A binder at this site on the molybdopterin synthase sulfur carrier subunit from Pseudomonadota faced two kinds of chemistry side by side. Strands presented aliphatic side chains that needed a nonpolar cover, while nearby carboxylates and exposed loop backbone needed polar partners in exchange for their water.

Target sequence: MVKVVLSSGSVGQSLAGGQTEFEVEATTFRRLVLELERRFPGLGRQVEESMAVAIDGEIFQDAYAAELRPDSEVVLIPKIGGG

Starting antibody Fv: VH: QVQLVQSGAEVKKPGASVKVSCKASGYPITLLSIHWVRQAPGQGLEWMGRIIVRYDITKYAPRLQDRVTMTRDTSTSTVYMELSSLRSEDTAVYYCARSLDRFTPDLDYWGQGTTVTVSS VL: DVVMTQSPLSLPVTLGQPASISCKSSQSLVSQQGKTRLNWFQQRPGQSPRRLIYEGSNRDSGVPDRFSGSGSGTDFTLKISRVEAEDVGVYYCMQSRRTSPTFGQGTRLEIK

Modelled complex:
Amino acid sequence: MVKVVLSSGSVGQSLAGGQTEFEVEATTFRRLVLELERRFPGLGRQVEESMAVAIDGEIFQDAYAAELRPDSEVVLIPKIGGG
Amino acid sequence: QVQLVQSGAEVKKPGASVKVSCKASGYPITLLSIHWVRQAPGQGLEWMGRIIVRYDITKYAPRLQDRVTMTRDTSTSTVYMELSSLRSEDTAVYYCARSLDRFTPDLDYWGQGTTVTVSS
Amino acid sequence: DVVMTQSPLSLPVTLGQPASISCKSSQSLVSQQGKTRLNWFQQRPGQSPRRLIYEGSNRDSGVPDRFSGSGSGTDFTLKISRVEAEDVGVYYCMQSRRTSPTFGQGTRLEIK
Repeated sequence: MVKVVLSSGSVGQSLAGGQTEFEVEATTFRRLVLELERRFPGLGRQVEESMAVAIDGEIFQDAYAAELRPDSEVVLIPKIGGG
Repeated sequence: QVQLVQSGAEVKKPGASVKVSCKASGYPITLLSIHWVRQAPGQGLEWMGRIIVRYDITKYAPRLQDRVTMTRDTSTSTVYMELSSLRSEDTAVYYCARSLDRFTPDLDYWGQGTTVTVSS
Repeated sequence: DVVMTQSPLSLPVTLGQPASISCKSSQSLVSQQGKTRLNWFQQRPGQSPRRLIYEGSNRDSGVPDRFSGSGSGTDFTLKISRVEAEDVGVYYCMQSRRTSPTFGQGTRLEIK
């Protein structure tokens, strides 16, 4: 299970039912986004449109095909301008 | 030039808590992650956790996660590490260290250390 | 957890001679974007650790060029081309491939 972390007070947290941490089954970032949208309607789109992505401590400019390990951590934060 | 200045030495009894401060100057603390690393006498380095200051995102070592809390006060450019339910095994020097890449733990600058002694 | 194993744990060296410290990781430290996530630190007696090498081989500002880091994947080496008296201390490798870093056990360098 990949751990997903959202920043406090973010739109992402609101879309995730107030949670800032939870686990998702996914082996690629693309699959993670699809599962986020399925579980929390609007979150997958928010990630694609408005969030920066760090995977295992690395910022990805384009995470589309990035691989995820079962023990990976994915941090989703607002893009530039959102603070 | 960057400085991380920590609060002074503490002597505590088992069961108490300790709160160590780490104040950053010379660089905006919100651009950093601050890590805490401790070193028991004669021992190696043990990572305790970190806070990504801008986003208030914390991560703790599993062995400590039920006893450690890391917080920030950006108005004073200070982060805090609090360790509760102290035991003699918690006697160590506690260091704060920064990473400029907020997500990668590079630890390129370290505070001077804070000695915490837990004795019955 | 990524296990970091240093050897030797104790390294007596004659002044002016080379020294070499090995660090092995239980997993590759190369990130998906090709960065080597291995760091070396020096800790003098009674002092805080100081970073010497980042990303496997890059010296930090102010680190003498007699220090060099090499290696890739899981096997890494810190070399000191000519040991000086000021080099006495404990040397640690640390992985930053995961968001929870781990340290090697330390190598105590002493002048014999």

Every structure and binding outcome here came from computation, with nothing measured. Binder residues are marked HC (heavy chain) or LC (light chain), and numbering runs sequentially along each chain rather than by an antibody scheme. A script chose the changes and applied them to the working design, the best one up to that point.

## Mutant 1: HC T104N, LC Q32R

HC T104 in CDR-H3 hydrogen-bonded to the backbone of target G57. LC Q32 in CDR-L1 lay against target F60 and E67 and bonded to the E67 backbone. With asparagine and arginine in their places, the mutant was a far poorer predicted binder and was dropped. It could not be placed reliably on the target. Both backbone bonds may have been disturbed, but neither change could be blamed alone.

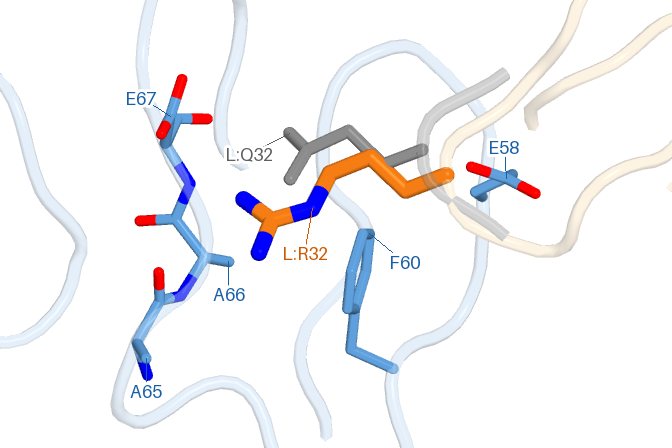
LC Q32R overlaid on the earlier pose near target F60 and E67, with the old side chain gray, the new one orange and target residues blue. These views use one predicted model apiece and draw its polar contacts as dashes; the description keeps to bonds found in a majority of the models.

## Mutant 2: HC F103S, LC T99R

Serine replaced HC F103, whose ring covered target A54, G57, I59, V75 and I77. Arginine replaced LC T99 in CDR-L3, which touched target D56 and hydrogen-bonded to E73. By the model, the pair made binding less likely, so the starting design stayed. No dependable complex emerged. Serine probably left the nonpolar patch uncovered, though the long arginine may also have fitted badly.

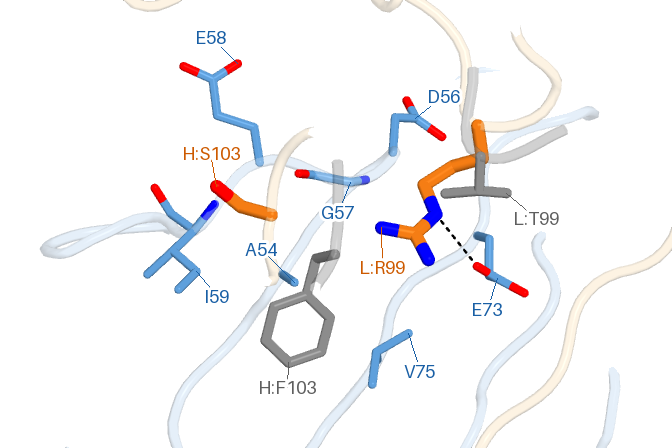
HC F103S and LC T99R with target A54, D56, I59, E73 and V75.

## Mutant 3: HC R54Y, T58S, K59R and LC R97Y

In CDR-H2, HC K59 formed a salt bridge with target E73, HC T58 grazed E21, and HC R54 had no lasting partner. LC R97 brushed target D56. Changing all four gave a poorer predicted binder, which was set aside.

HC Y54 reached target I80, while HC S58 and LC Y97 made little or no contact. HC R59 kept the salt bridge but approached target K3, and LC T99 lost its bond to E73. Repulsion and the missing bond may have outweighed the new packing.

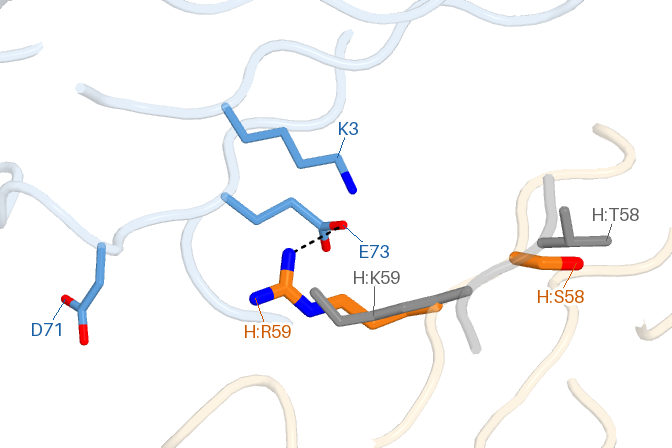
HC K59R and T58S with target K3, D71 and E73.

## Mutant 4: HC Y55S

The ring of HC Y55 in CDR-H2 rested on target S7 and I77. Cutting it back to serine made the antibody far less likely to bind, by the model, and tyrosine was retained. The mutant had no well-defined position on the target. Since serine also carries a hydroxyl, the ring's bulk and reach were probably what mattered.

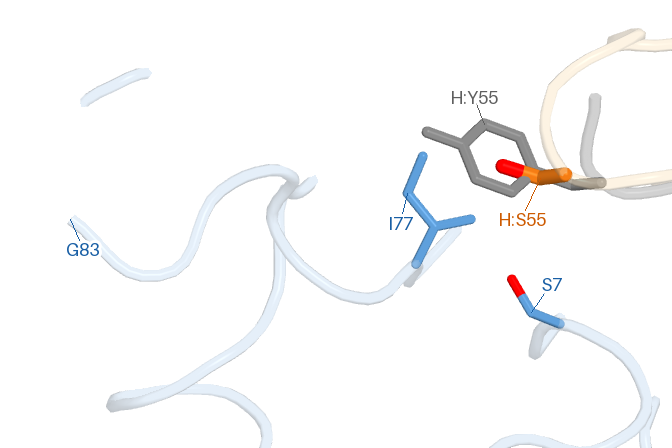
HC Y55S beside target S7, I77 and G83.

## Mutant 5: LC S100T

LC S100 in CDR-L3, which had no persistent target contact, became threonine. Predicted binding was essentially unchanged, and the change was not adopted. Neighbouring LC T99 gained packing against target E73, but the new threonine stayed off the target, where its extra methyl presumably mattered little.

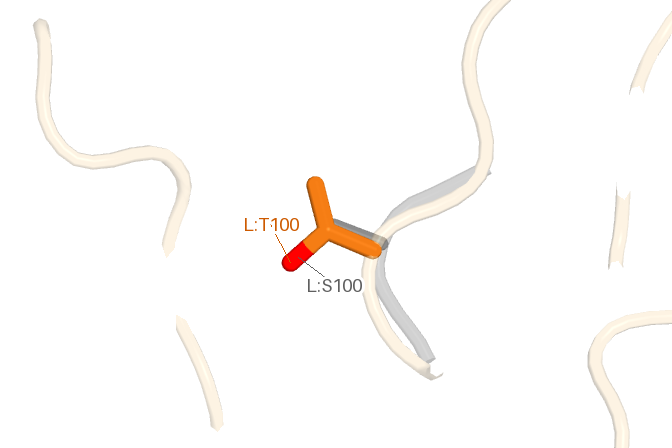
LC S100T, with no target residue near enough to show.

## Mutant 6: HC Y55T, F103H and LC Q32N, R98K

These changes replaced the HC Y55 and F103 rings around target I77, shortened LC Q32 beside target F60 and E67, and swapped LC R98. That arginine held target D71 through a salt bridge and a backbone hydrogen bond, close to target R69. The result was a far poorer predicted binder and was discarded. Its placement was uncertain. Lost nonpolar surface and shorter polar reach were both plausible causes, and they could not be separated.

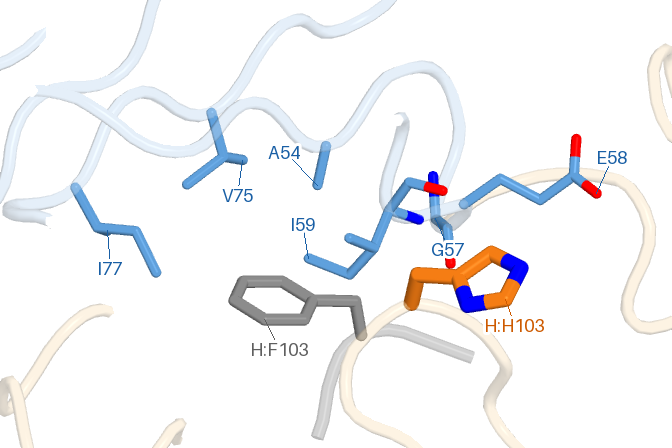
HC F103H overlaid on the earlier pose among target A54, I59, V75 and I77.

## Mutant 7: HC R102Q

Glutamine replaced HC R102, which sat in CDR-H3 without consistently touching the target. The model rated this mutant more likely to bind, and it became the working design. The glutamine found no partner either, and LC Q33 lost a hydrogen bond to target E58, so the contacts did not explain the gain. Removing the charge may have helped the loop present HC F103.

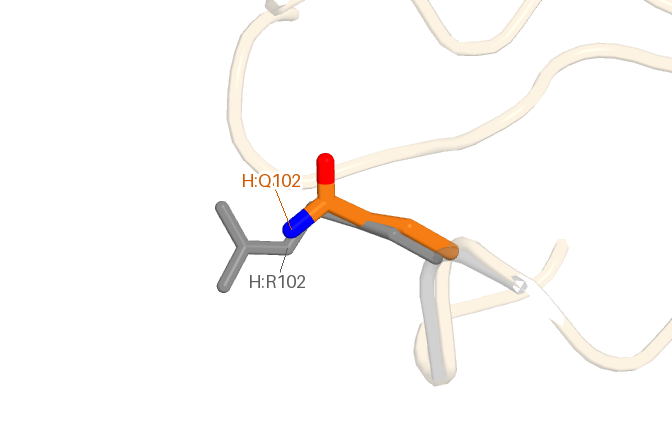
HC R102Q, with no target residue within drawing range.

## Mutant 8: HC Y55M

HC Y55, still against target S7 and I77, was exchanged for methionine. This made a poorer predicted binder and was not kept. Methionine touched target S7 and V75 but left I77. At target E58, LC Q33 regained its bond while LC S31 lost packing. A flexible nonpolar chain seemed an incomplete substitute for a flat ring.

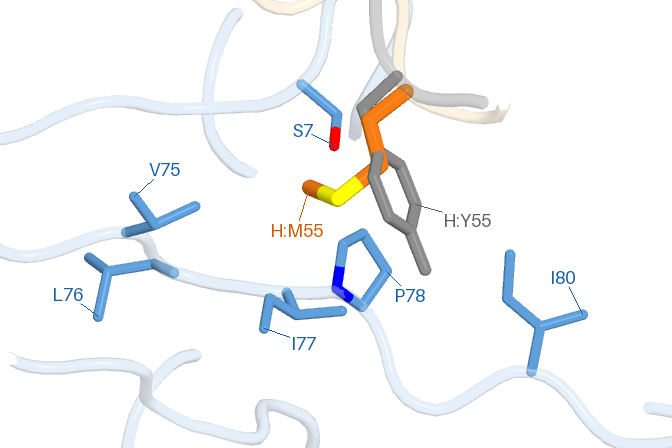
HC Y55M with target S7, V75 and I77.

## Mutant 9: HC T58I, T104G

Two threonines were changed: HC T58, in glancing contact with target E21, and HC T104, bonded to the target G57 backbone. Together the changes produced a better predicted binder, and both were carried forward.

HC I58 still only skimmed target E21, and HC G104 bonded to G57 backbone to backbone. LC Q32 gained contact with target A66 and LC Q33 bonded to E58, although LC S31 lost packing there. The link to G57 apparently needed no side chain, but which change helped was unresolved.

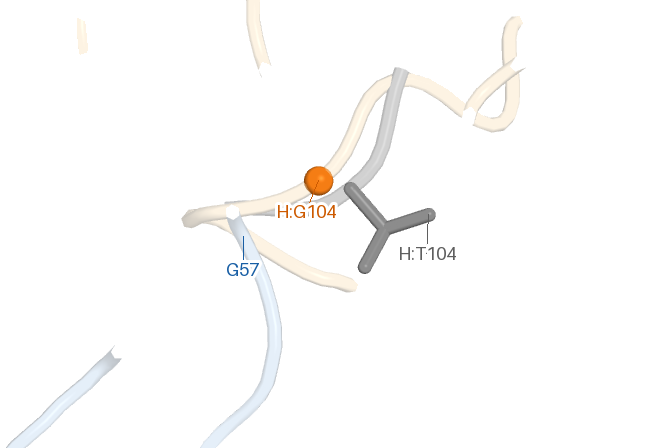
HC T104G next to target G57.

## Mutant 10: HC L100F

HC L100 in CDR-H3 made no regular contact with the target. With phenylalanine there, binding was less likely by the model, and the working design kept leucine. The ring did not engage the target either, leaving no explanation in the contacts. It may have fitted awkwardly among its antibody neighbours in this version of the loop.

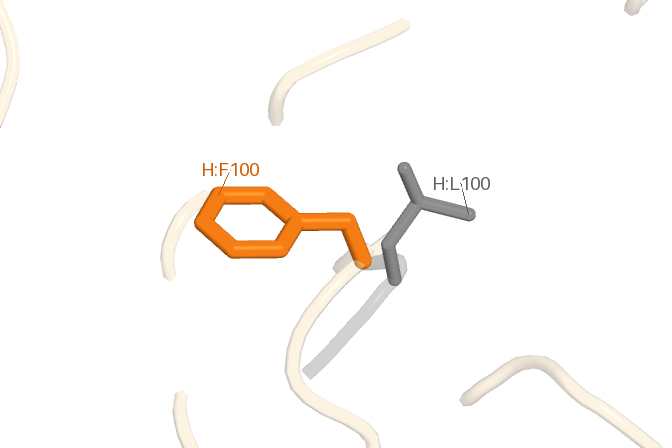
HC L100F, with no target residue close enough to appear.

## Mutant 11: HC R54E, LC S100T

A charge reversal at HC R54, by now just reaching target I80, accompanied threonine at the noncontacting LC S100. The mutant was a poorer predicted binder and went no further. Contacts at both positions stayed the same, but HC K59 now sat near the like charge of target K3. Because LC S100T had been neutral earlier, the glutamate was the likelier cause, perhaps as a poor match for an acidic target.

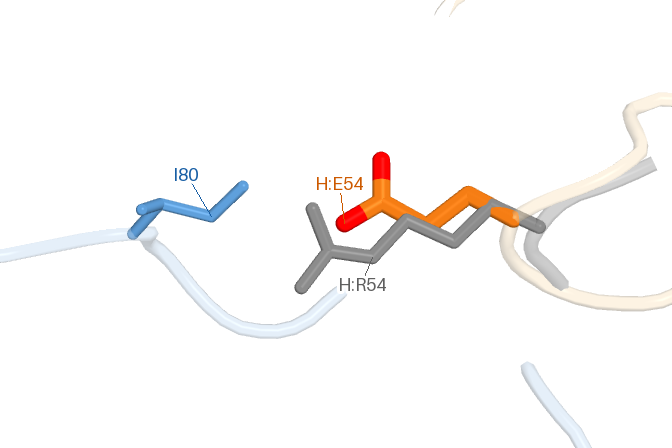
HC R54E near target I80.

## Mutant 12: LC Q32Y

Tyrosine replaced LC Q32, which lay against target F60 and A66 and bonded to the E67 backbone. The model made this mutant less likely to bind, so glutamine stayed.

The tyrosine contacted target I55, D56, E58 and F60, kept the E67 bond and added bonds to D56 and E58. Elsewhere, however, HC Y55 lost target S7 and HC G104 lost its bond to G57. Accommodating the ring may have shifted the antibody at the heavy chain's expense.

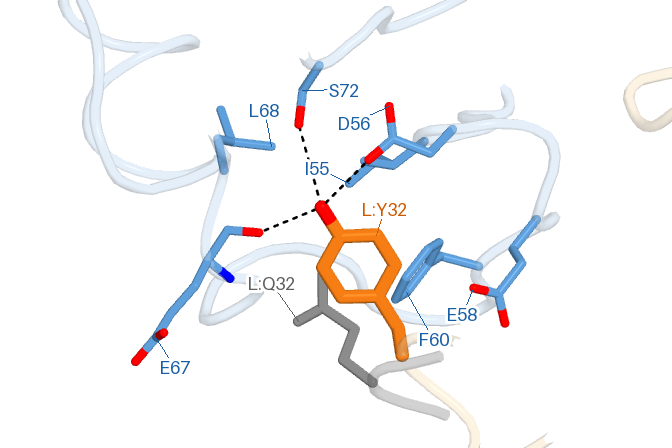
LC Q32Y among target I55, D56, E58, F60 and E67.

## Mutant 13: HC Y55K, I58L

Lysine took the place of HC Y55 over target S7 and I77, and leucine replaced HC I58 at the edge of target E21. A far poorer predicted binder resulted, and neither change survived. No trustworthy binding geometry was found. Given the earlier single changes at HC Y55, putting a charge where the ring had covered nonpolar surface was the likelier problem.

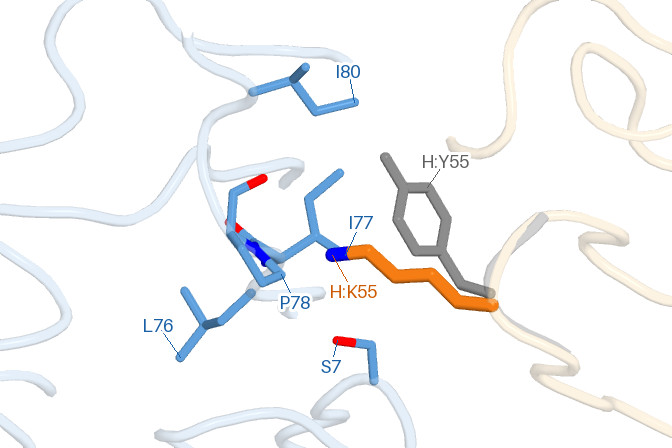
HC Y55K overlaid on the earlier pose near target S7, I77 and I80.

## Mutant 14: HC Y55F, G104N and LC Q32Y, T99G

All four original residues met the target: HC Y55 at S7 and I77, HC G104 at G57, LC Q32 at F60, A66 and E67, and LC T99 at D56 and E73. By the model, the combination was far less likely to bind, and it was rejected.

HC F55 preserved the ring contacts, and LC Y32 sat as in mutant 12. HC N104 only brushed target G57, and LC G99 lost both partners. Those losses plausibly added to the tyrosine's cost, while the effect of HC Y55F alone remained unknown.

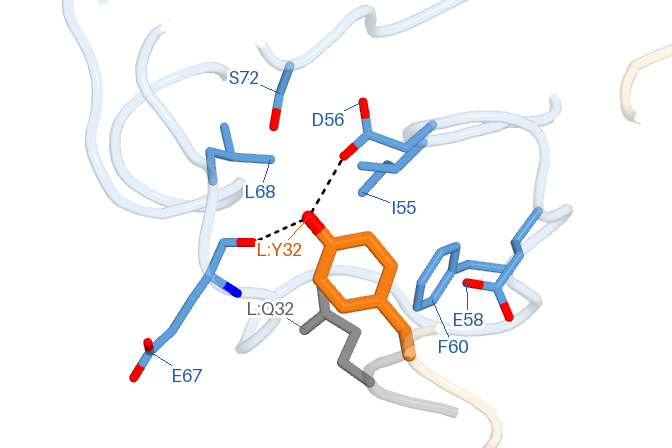
LC Q32Y with target D56, E58, F60 and E67.

## Mutant 15: HC R54K, S99T, L100F, G104T

HC R54 lightly touched target I80, HC S99 and L100 had no stable target partners, and HC G104 bonded to G57 through its backbone. The four changes yielded a better predicted binder, which became the working design.

HC T104 kept the backbone bond and added a side-chain bond to target G57, while the other three positions gained no contacts. LC R98 packed against target D71, but HC K59 lost its E73 salt bridge, HC F103 lost V75 and LC Q32 lost A66. A firmer hold on G57 may have helped, though no change was isolated. HC L100F, unfavourable alone, was either accommodated or outweighed.

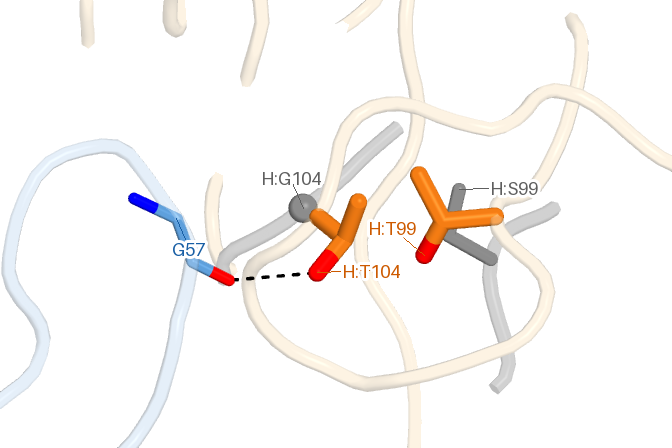
HC G104T and S99T with target G57.

## Mutant 16: HC Q102R, T104G

Arginine returned in place of the noncontacting HC Q102, and glycine replaced HC T104 at target G57. This left the antibody far less likely to bind, by the model, and the working design stood.

HC G104 kept only the backbone bond, and HC R102 stayed off the target. Despite some new light-chain contacts, the salt bridges from LC R37 to target E58 and from LC R98 to D71 disappeared. Glycine had been acceptable in mutant 9, so the arginine or the altered loop context may have unsettled the interface.

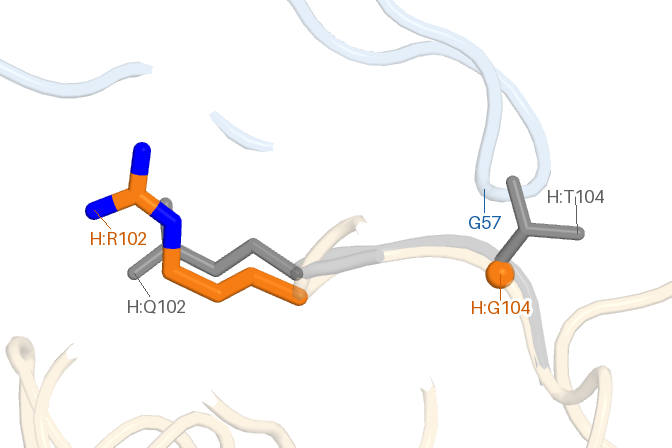
HC T104G and Q102R with target G57.

## Mutant 17: HC P28A

HC P28 in CDR-H1, away from the contact surface, became alanine. The model found the mutant about as likely to bind, and proline remained. Alanine also missed the target, suggesting that proline's rigidity mattered little here.

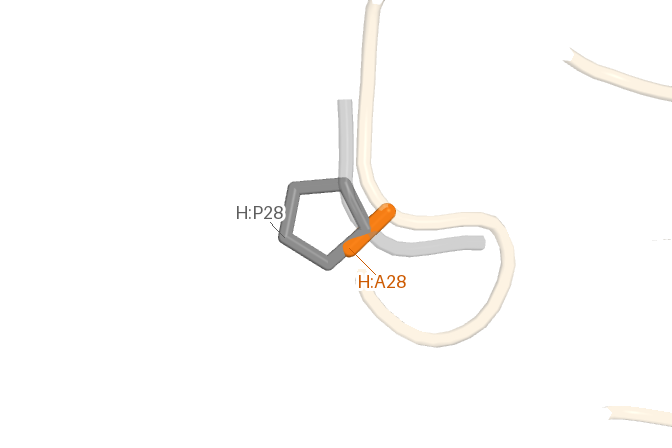
HC P28A, with no target residue near enough to draw.

## Mutant 18: HC L31K

Lysine replaced HC L31, another CDR-H1 residue without a lasting target contact. The mutant was a better predicted binder and was kept. The lysine formed no persistent interaction, so the contacts gave no reason. Better solvation or distant attraction to the acidic target was possible.

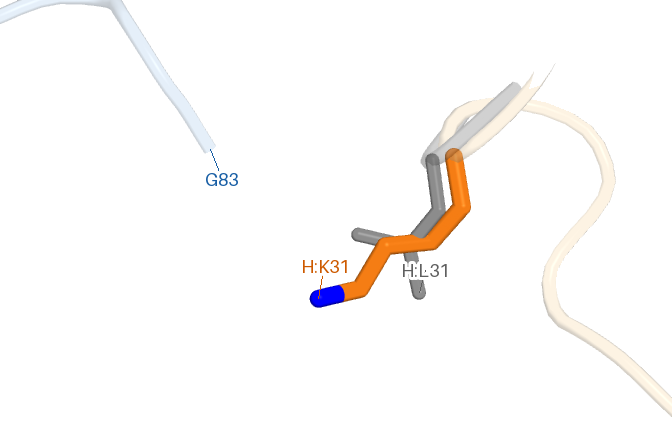
HC L31K with target G83.

## The final design

The best design overall was mutant 18: VH: QVQLVQSGAEVKKPGASVKVSCKASGYPITKLSIHWVRQAPGQGLEWMGRIIVKYDIIKYAPRLQDRVTMTRDTSTSTVYMELSSLRSEDTAVYYCARTFDQFTPDLDYWGQGTTVTVSS VL: DVVMTQSPLSLPVTLGQPASISCKSSQSLVSQQGKTRLNWFQQRPGQSPRRLIYEGSNRDSGVPDRFSGSGSGTDFTLKISRVEAEDVGVYYCMQSRRTSPTFGQGTRLEIK

It was a far better predicted binder than the start, with a confidently modelled interface. It carried HC L31K, R54K, T58I, S99T, L100F and R102Q, all outside the main contacts, and an unchanged light chain.

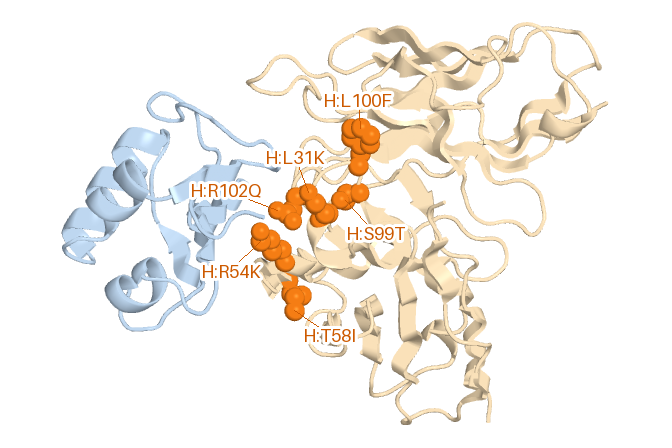
The final complex, with the target pale blue, the binder pale orange and side chains that differ from the start as orange spheres.

## What the predictions favoured

The predictions favoured aromatic cover for the target's nonpolar patch: HC Y55 over S7 and I77, and HC F103 over A54, G57, I59 and I77, with aliphatic HC I57 on V5. HC position 104 was best served by a hydrogen bond to the target G57 backbone, which threonine or glycine could supply.

Arginines met the target's acids: HC R50 at E73, LC R37 at E58, LC R97 at D56, and LC R98 at D56 and D71. Neutral polar side chains completed the surface, with LC S31, Q32 and Q33 along target E58 to F60 and E67, and LC T99 at E73. Most were never changed alone, so their roles were inferred from the structures. Away from the contacts, glutamine was preferred at HC 102 and lysine at HC 31, so net charge alone was no guide.

The predictions argued against removing the ring at HC 55, placing tyrosine at LC 32 or restoring arginine at HC 102. Less directly, combined changes disfavoured small or polar residues at HC 103, asparagine at HC 104, an acid at HC 54 and the loss of LC T99.